Scientist: The target is a bacterial Sel1 repeat family protein: MDAYKRGDYQAAVREWRPLAAQGNARAQLNLGSMYIQGLGVAQSDAEAVKWYRKSAEQGNAKAQYNLGRVYADDHGVAQSDTEAVKWYRMAAE

The starting nanobody, numbered sequentially along its chain, is: QVQLVESGGGLVQAGGSLRLSCAASGSIRFINDQGWYRQAPGKQRELVAAIDFLGSTKYADSVKGRFTLSRDNAKNTVYLQMNSLKPEDTAVYYCNVEFISEYWGQGTQVTVSS

Structure prediction before any mutation:
Amino acid sequence: MDAYKRGDYQAAVREWRPLAAQGNARAQLNLGSMYIQGLGVAQSDAEAVKWYRKSAEQGNAKAQYNLGRVYADDHGVAQSDTEAVKWYRMAAE
Amino acid sequence: QVQLVESGGGLVQAGGSLRLSCAASGSIRFINDQGWYRQAPGKQRELVAAIDFLGSTKYADSVKGRFTLSRDNAKNTVYLQMNSLKPEDTAVYYCNVEFISEYWGQGTQVTVSS
């Protein structure tokens, strides 16, 4: 987090990547957000979806909401209102 | 870095209305939590209105029923409609958003004259 707050996005990604690989749901959410915006990594909707999904499947509500947004807006997956609603409902639970 | 662009402040007579807006720079997607705070001279900064990522809103008791928060996720913009303004609403209004970490605008002055 300190590297991110300083704007050192490459360092933030280096910090979060091993945590995300180890299953840390918050790091997975943050890494997905870095990919969606291209902060510290090349922008990639596909990579963002992969990390958001891992976090969302662990019950992270913000990741579930973001994944719903992805399906609603056709970012890195085929648009699907059914999938969007499913993930939004899980986020609200 | 995320930058917030605030607009809509100004001078208004009591009973009047203003609409504040806050847009996040760089087309930041998926901002989760957003809101407005205010600080009058000699006072602590206080929450005015907030909306979480699920769309749930909360308001300070002093503005409930007069102020309405709304959000445009496609534009990453949050709006504060301020109706029935009172001199007590005079303050600098600050936009706050969360994307990975917390960001603040520089503030916009709202002055309500009698």

Where does it sit?

Colleague: On a mostly helical surface. In the binder's CDR1, Phe30 lies against target Ile36, Tyr52, Asn66, Arg69 and Val70. CDR2 reaches target Tyr65 and Ala91, while CDR3 covers the region around target Tyr4. Binder Asp33 and Glu98 form salt bridges with target Lys62. All structures and binding effects here are predictions from computer-built interfaces, not measurements.

Scientist: What does N32K+L54R+E98S do to the binder?

Colleague: Predicted affinity is far lower than for the start, our running best. No reliable pose emerges, but adding positive charges while removing Glu98 plausibly clashes with target Lys62.

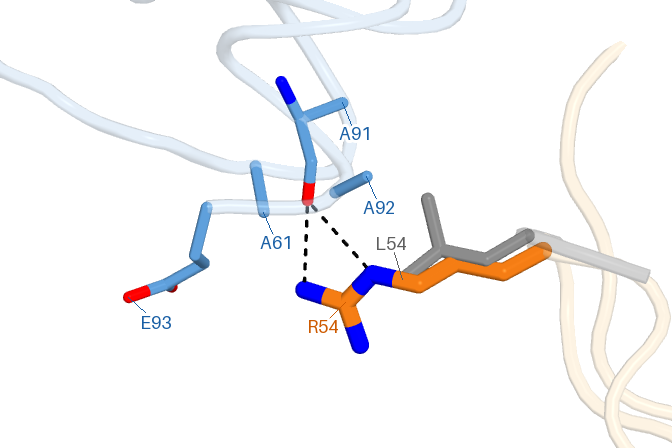
L54R near target Ala91 and Ala92, with the old side chain gray, the new one orange and target residues blue. Throughout, dashed lines are the polar contacts of just the one model drawn; the text goes by what most predictions agree on, which may be fewer bonds.

Scientist: And N32F+F53L+L54Q?

Colleague: It comes out behind in the prediction. Binder Phe32 lacks asparagine's hydrogen bond to target Asn66, Leu53 loses target Ala61, and the Asp33 salt bridge disappears. Gln54 gains a hydrogen bond to the backbone of target Ala91, apparently without compensating.

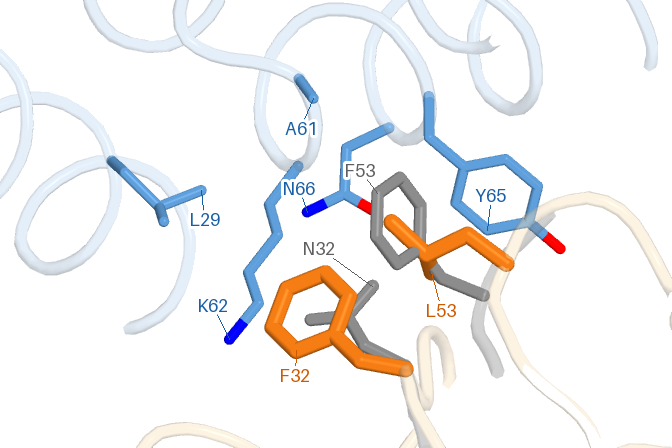
F53L and N32F beside target Lys62, Tyr65 and Asn66.

Scientist: What about F30Q+S101E+Y103Q?

Colleague: That is expected to hurt. Of the target residues around Phe30, glutamine retains only Asn66, and binder Gln103 loses the hydrogen bond to target Tyr4. Those losses may outweigh Glu101 reaching target Met1.

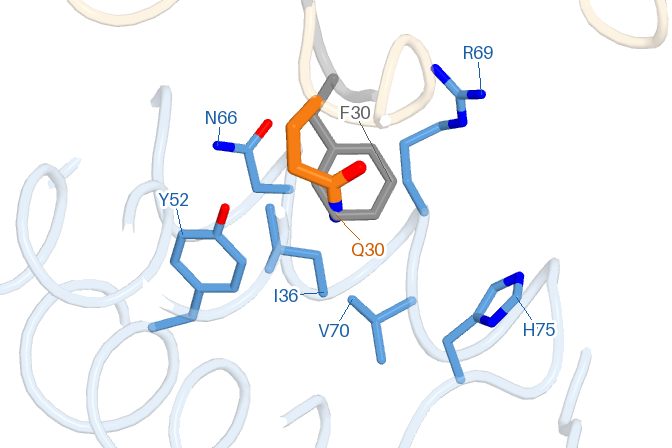
F30Q among target Ile36, Tyr52, Asn66 and Val70.

Scientist: How does F99Y+I100L fare in CDR3?

Colleague: Predicted binding is weaker. Binder Phe99 normally rests against target Ser33 and Gln37, and Ile100 against Met1, Tyr4, Trp16, Ser33 and Met34. Shape may matter here, but the mutant's placement is too uncertain to tell.

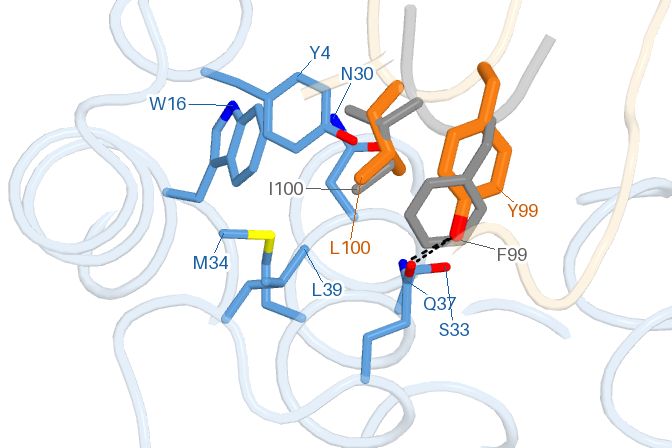
I100L and F99Y near target Tyr4, Trp16 and Gln37.

Scientist: And G26N+N32Y in CDR1?

Colleague: Predicted affinity is much higher, and this becomes the running best. Binder Tyr32 preserves the Lys62 contact and the hydrogen bond to Asn66, while its ring adds packing against target Tyr65 and Asn66. The Asp33 salt bridge goes, as does Tyr103's packing against target Tyr4. Binder position 26 makes no lasting contact either way, so Tyr32 is the likelier cause, though it isn't isolated.

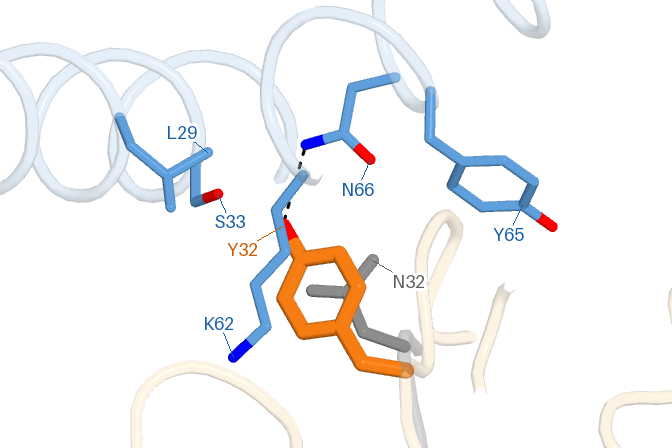
N32Y beside target Lys62, Tyr65 and Asn66.

Scientist: Building on that, what does R29Y+F30G do?

Colleague: It is predicted to diminish binding sharply, and the pose shifts. Binder Tyr29 hydrogen-bonds to target Asp73 but forfeits arginine's salt bridge to Asp45. Gly30 offers only a backbone hydrogen bond to target Asn66, probably a poor substitute for a ring.

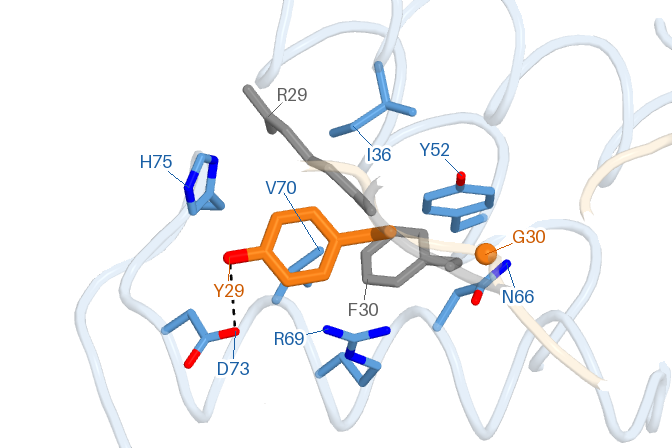
R29Y and F30G near target Ile36, Arg69 and Asp73.

Scientist: What about Y32N+E98T+I100A?

Colleague: It falls far behind in the prediction. Binder Asn32 gives up target Tyr65, Thr98 cannot form a salt bridge with Lys62, and little Ala100 reaches only Tyr4. The Asp33 salt bridge returns, seemingly to little avail.

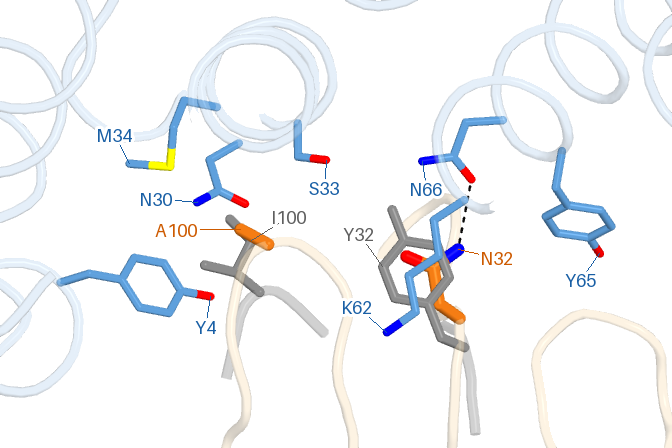
I100A and Y32N with target Tyr4, Lys62 and Tyr65.

Scientist: And F30Y+S101P+Y103M?

Colleague: Predicted binding is much weaker, with no trustworthy pose. Methionine cannot reproduce Tyr103's hydrogen bond to target Tyr4, proline may distort CDR3, and a hydroxyl may fit poorly at binder position 30. These remain guesses.

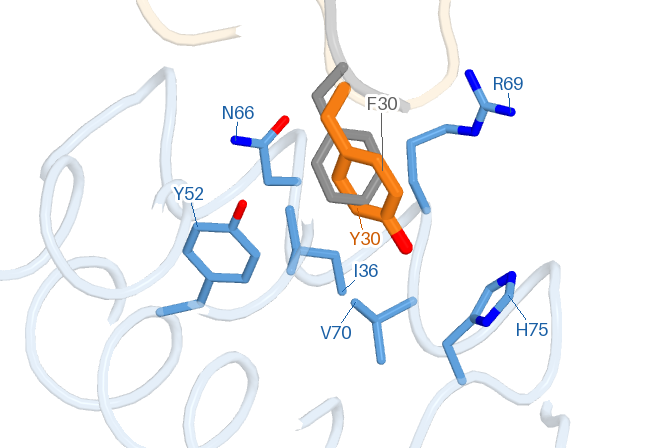
F30Y among target Ile36, Tyr52 and Val70.

Scientist: How does R29H+L54A compare?

Colleague: Predicted affinity is lower. Binder His29 keeps target Ile36 and Gln37 but loses His75 and the Asp45 salt bridge. Ala54 seems too short to reach target Ala91 and Ala92 as leucine does.

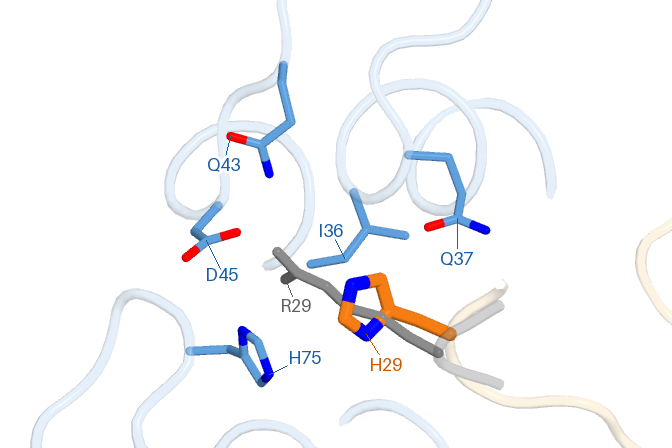
R29H near target Ile36, Asp45 and His75.

Scientist: What happens with Y32G+F53N+F99S?

Colleague: It is expected to hurt badly. The model cannot place it with confidence, perhaps because the rings covering target Lys62, Tyr65, Ser33 and Gln37 are gone.

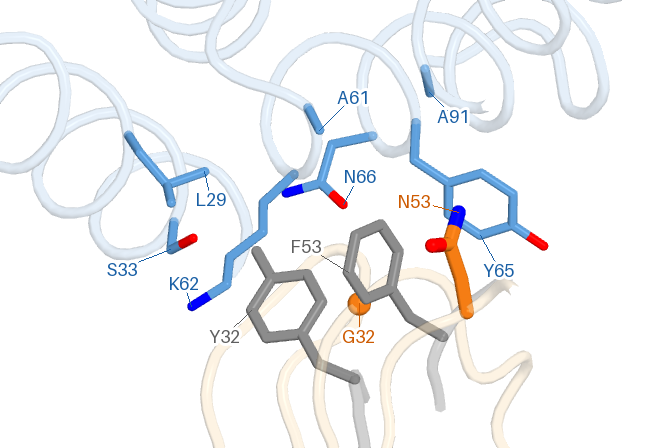
Y32G and F53N beside target Lys62 and Tyr65.

Scientist: And Y32F+F99L?

Colleague: The prediction puts it far behind. Binder Phe32 keeps the ring contacts but, without a hydroxyl, loses the hydrogen bond to target Asn66. Leu99 leaves target Ser33 and Gln37 and merely grazes Tyr4. Either loss could matter.

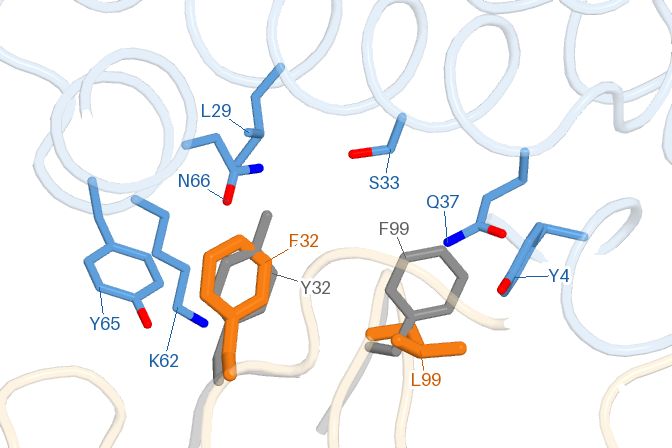
Y32F and F99L with target Gln37, Tyr65 and Asn66.

Scientist: What does F53N+I100Y+S101R do?

Colleague: Predicted affinity is far lower, and no dependable pose appears. Tyrosine might crowd Ile100's place by target Tyr4 and Trp16, while asparagine offers target Tyr65 less nonpolar surface.

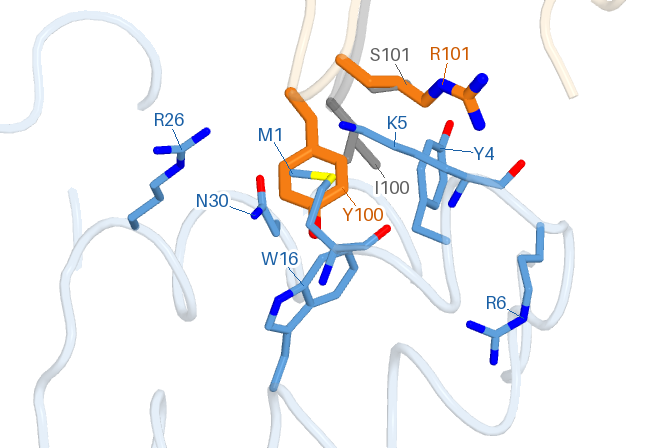
I100Y and S101R laid onto the earlier design's pose, near target Tyr4, Lys5 and Trp16.

Scientist: And F53L+S101R?

Colleague: That is predicted to diminish binding greatly. Binder Leu53 retains target Tyr65 but loses Ala61 and Lys62. Arg101 touches the same residues as serine, though its charge may be unwelcome beside target Lys5.

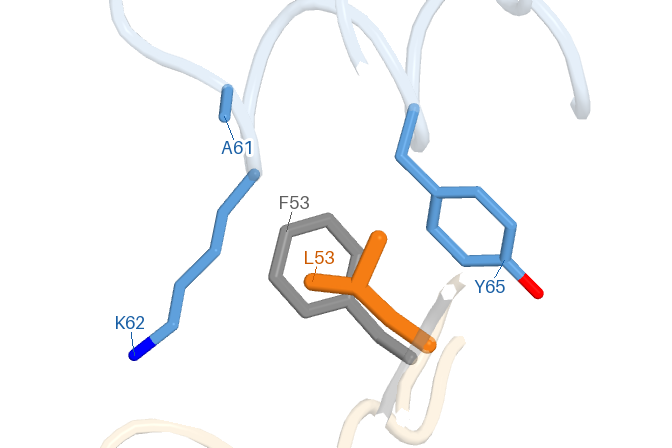
F53L beside target Ala61, Lys62 and Tyr65.

Scientist: How about Y32V+S101W?

Colleague: Predicted binding is much weaker. Binder Val32 makes no lasting target contact. Trp101 reaches target Tyr9, Ala12 and Trp16, but possibly displaces its neighbors: Ile100 loses Met1 and Tyr4, and Tyr103 loses its hydrogen bond.

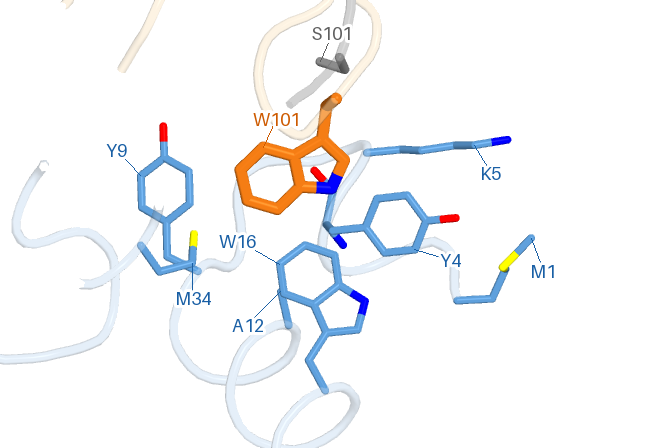
S101W among target Tyr4, Tyr9, Ala12 and Trp16.

Scientist: What of F30I+Y32R+Y103S?

Colleague: It comes out far behind in the prediction. With the pose uncertain, I can only suspect the lost aromatic rings and the new positive charge near target Lys62.

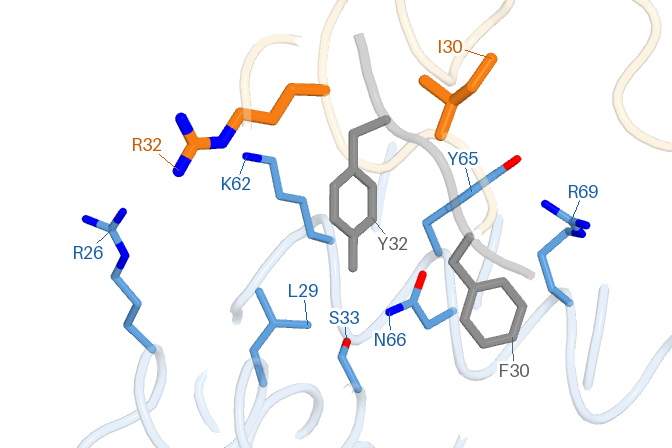
F30I and Y32R laid onto the earlier design's pose, near target Lys62, Asn66 and Arg69.

Scientist: And I100L+S101V?

Colleague: It is expected to hurt. Binder Leu100 trades target Met1 and Trp16 for polar Asn30, while Val101 picks up Met1. Isoleucine's branching may suit this spot better.

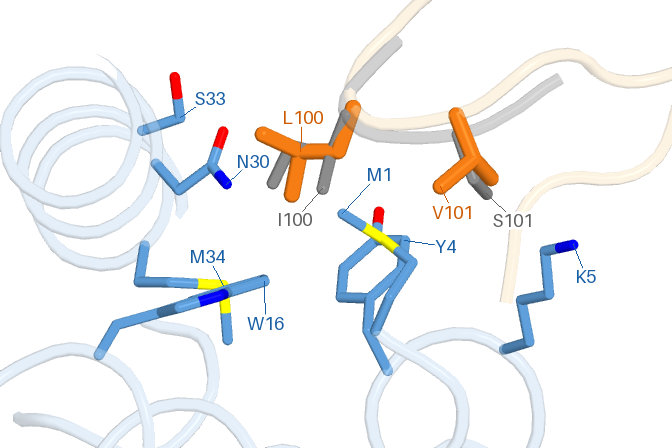
I100L and S101V near target Met1, Trp16 and Asn30.

Scientist: What does I31V+Y32E+E98D do?

Colleague: Predicted affinity is much lower. Binder Glu32, Asp33 and Asp98 all form salt bridges with target Lys62, but position 32 loses Tyr65 and Asn66, and Val31 no longer brushes Tyr65. Extra charge pairing apparently cannot replace the ring and its hydrogen bond.

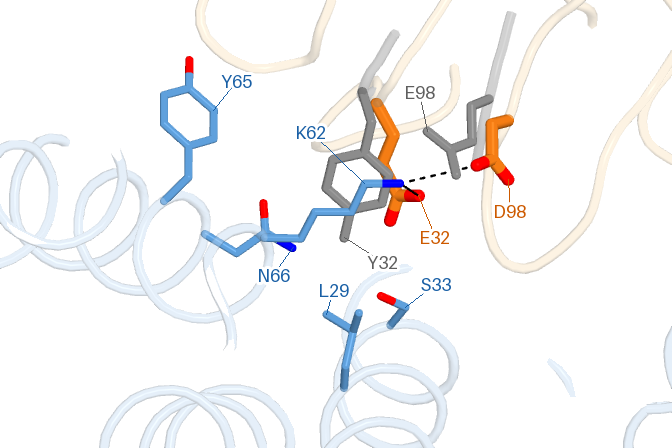
Y32E and E98D around target Lys62, Tyr65 and Asn66.

Scientist: And F30W+D33N+F53M?

Colleague: It is predicted to boost binding and becomes the running best. Binder Trp30 keeps phenylalanine's contacts and extends to target His75. Flexible Met53 still spans target Ala61, Lys62 and Tyr65, while position 33 has no lasting contact before or after. The larger ring is a plausible cause, but no mutant separates these mutations.

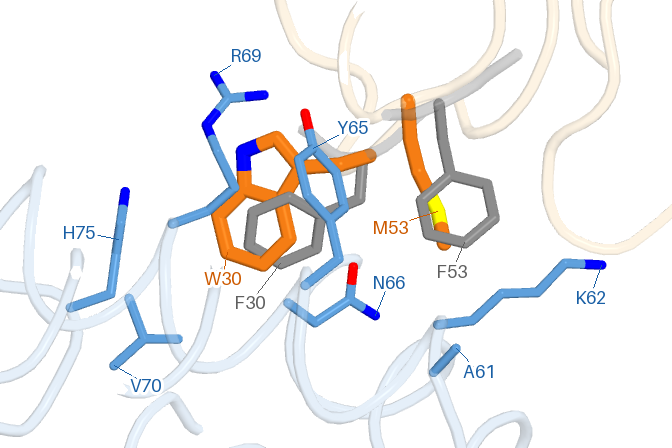
F30W and F53M with target Tyr65, Val70 and His75.

Scientist: Which design leads overall?

Colleague: That one, carrying G26N+F30W+N32Y+D33N+F53M. It has a confidently modelled interface and far stronger predicted binding than the start: QVQLVESGGGLVQAGGSLRLSCAASNSIRWIYNQGWYRQAPGKQRELVAAIDMLGSTKYADSVKGRFTLSRDNAKNTVYLQMNSLKPEDTAVYYCNVEFISEYWGQGTQVTVSS

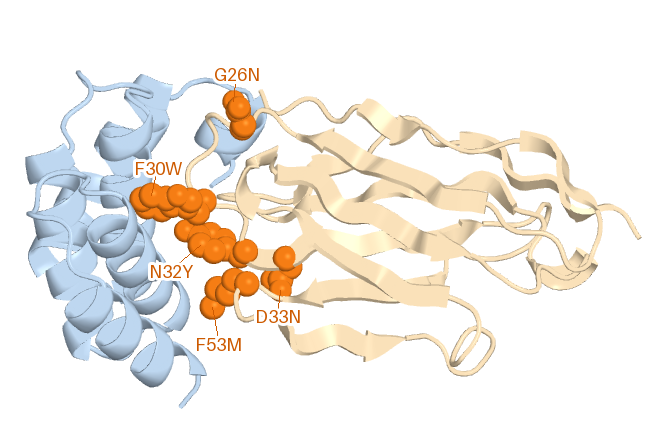
The final complex, with the target pale blue, the binder pale orange and side chains that differ from the start as orange spheres.

Scientist: So what does this target want?

Colleague: The predictions favor a large aromatic at binder position 30, against target Ile36, Tyr52 and Val70, and tyrosine at 32, covering Tyr65 and hydrogen-bonding to Asn66. They favor methionine or phenylalanine at 53, leucine at 54 by target Ala91, and Glu98 paired with target Lys62. The leading designs also keep binder Arg29, Phe99, Ile100, a small Ser101 and Tyr103. Since the mutations come in groups, individual preferences are inferences, but the predictions argue against shrinking the nonpolar anchors, crowding position 101, or putting positive charge beside target Lys62 or Lys5.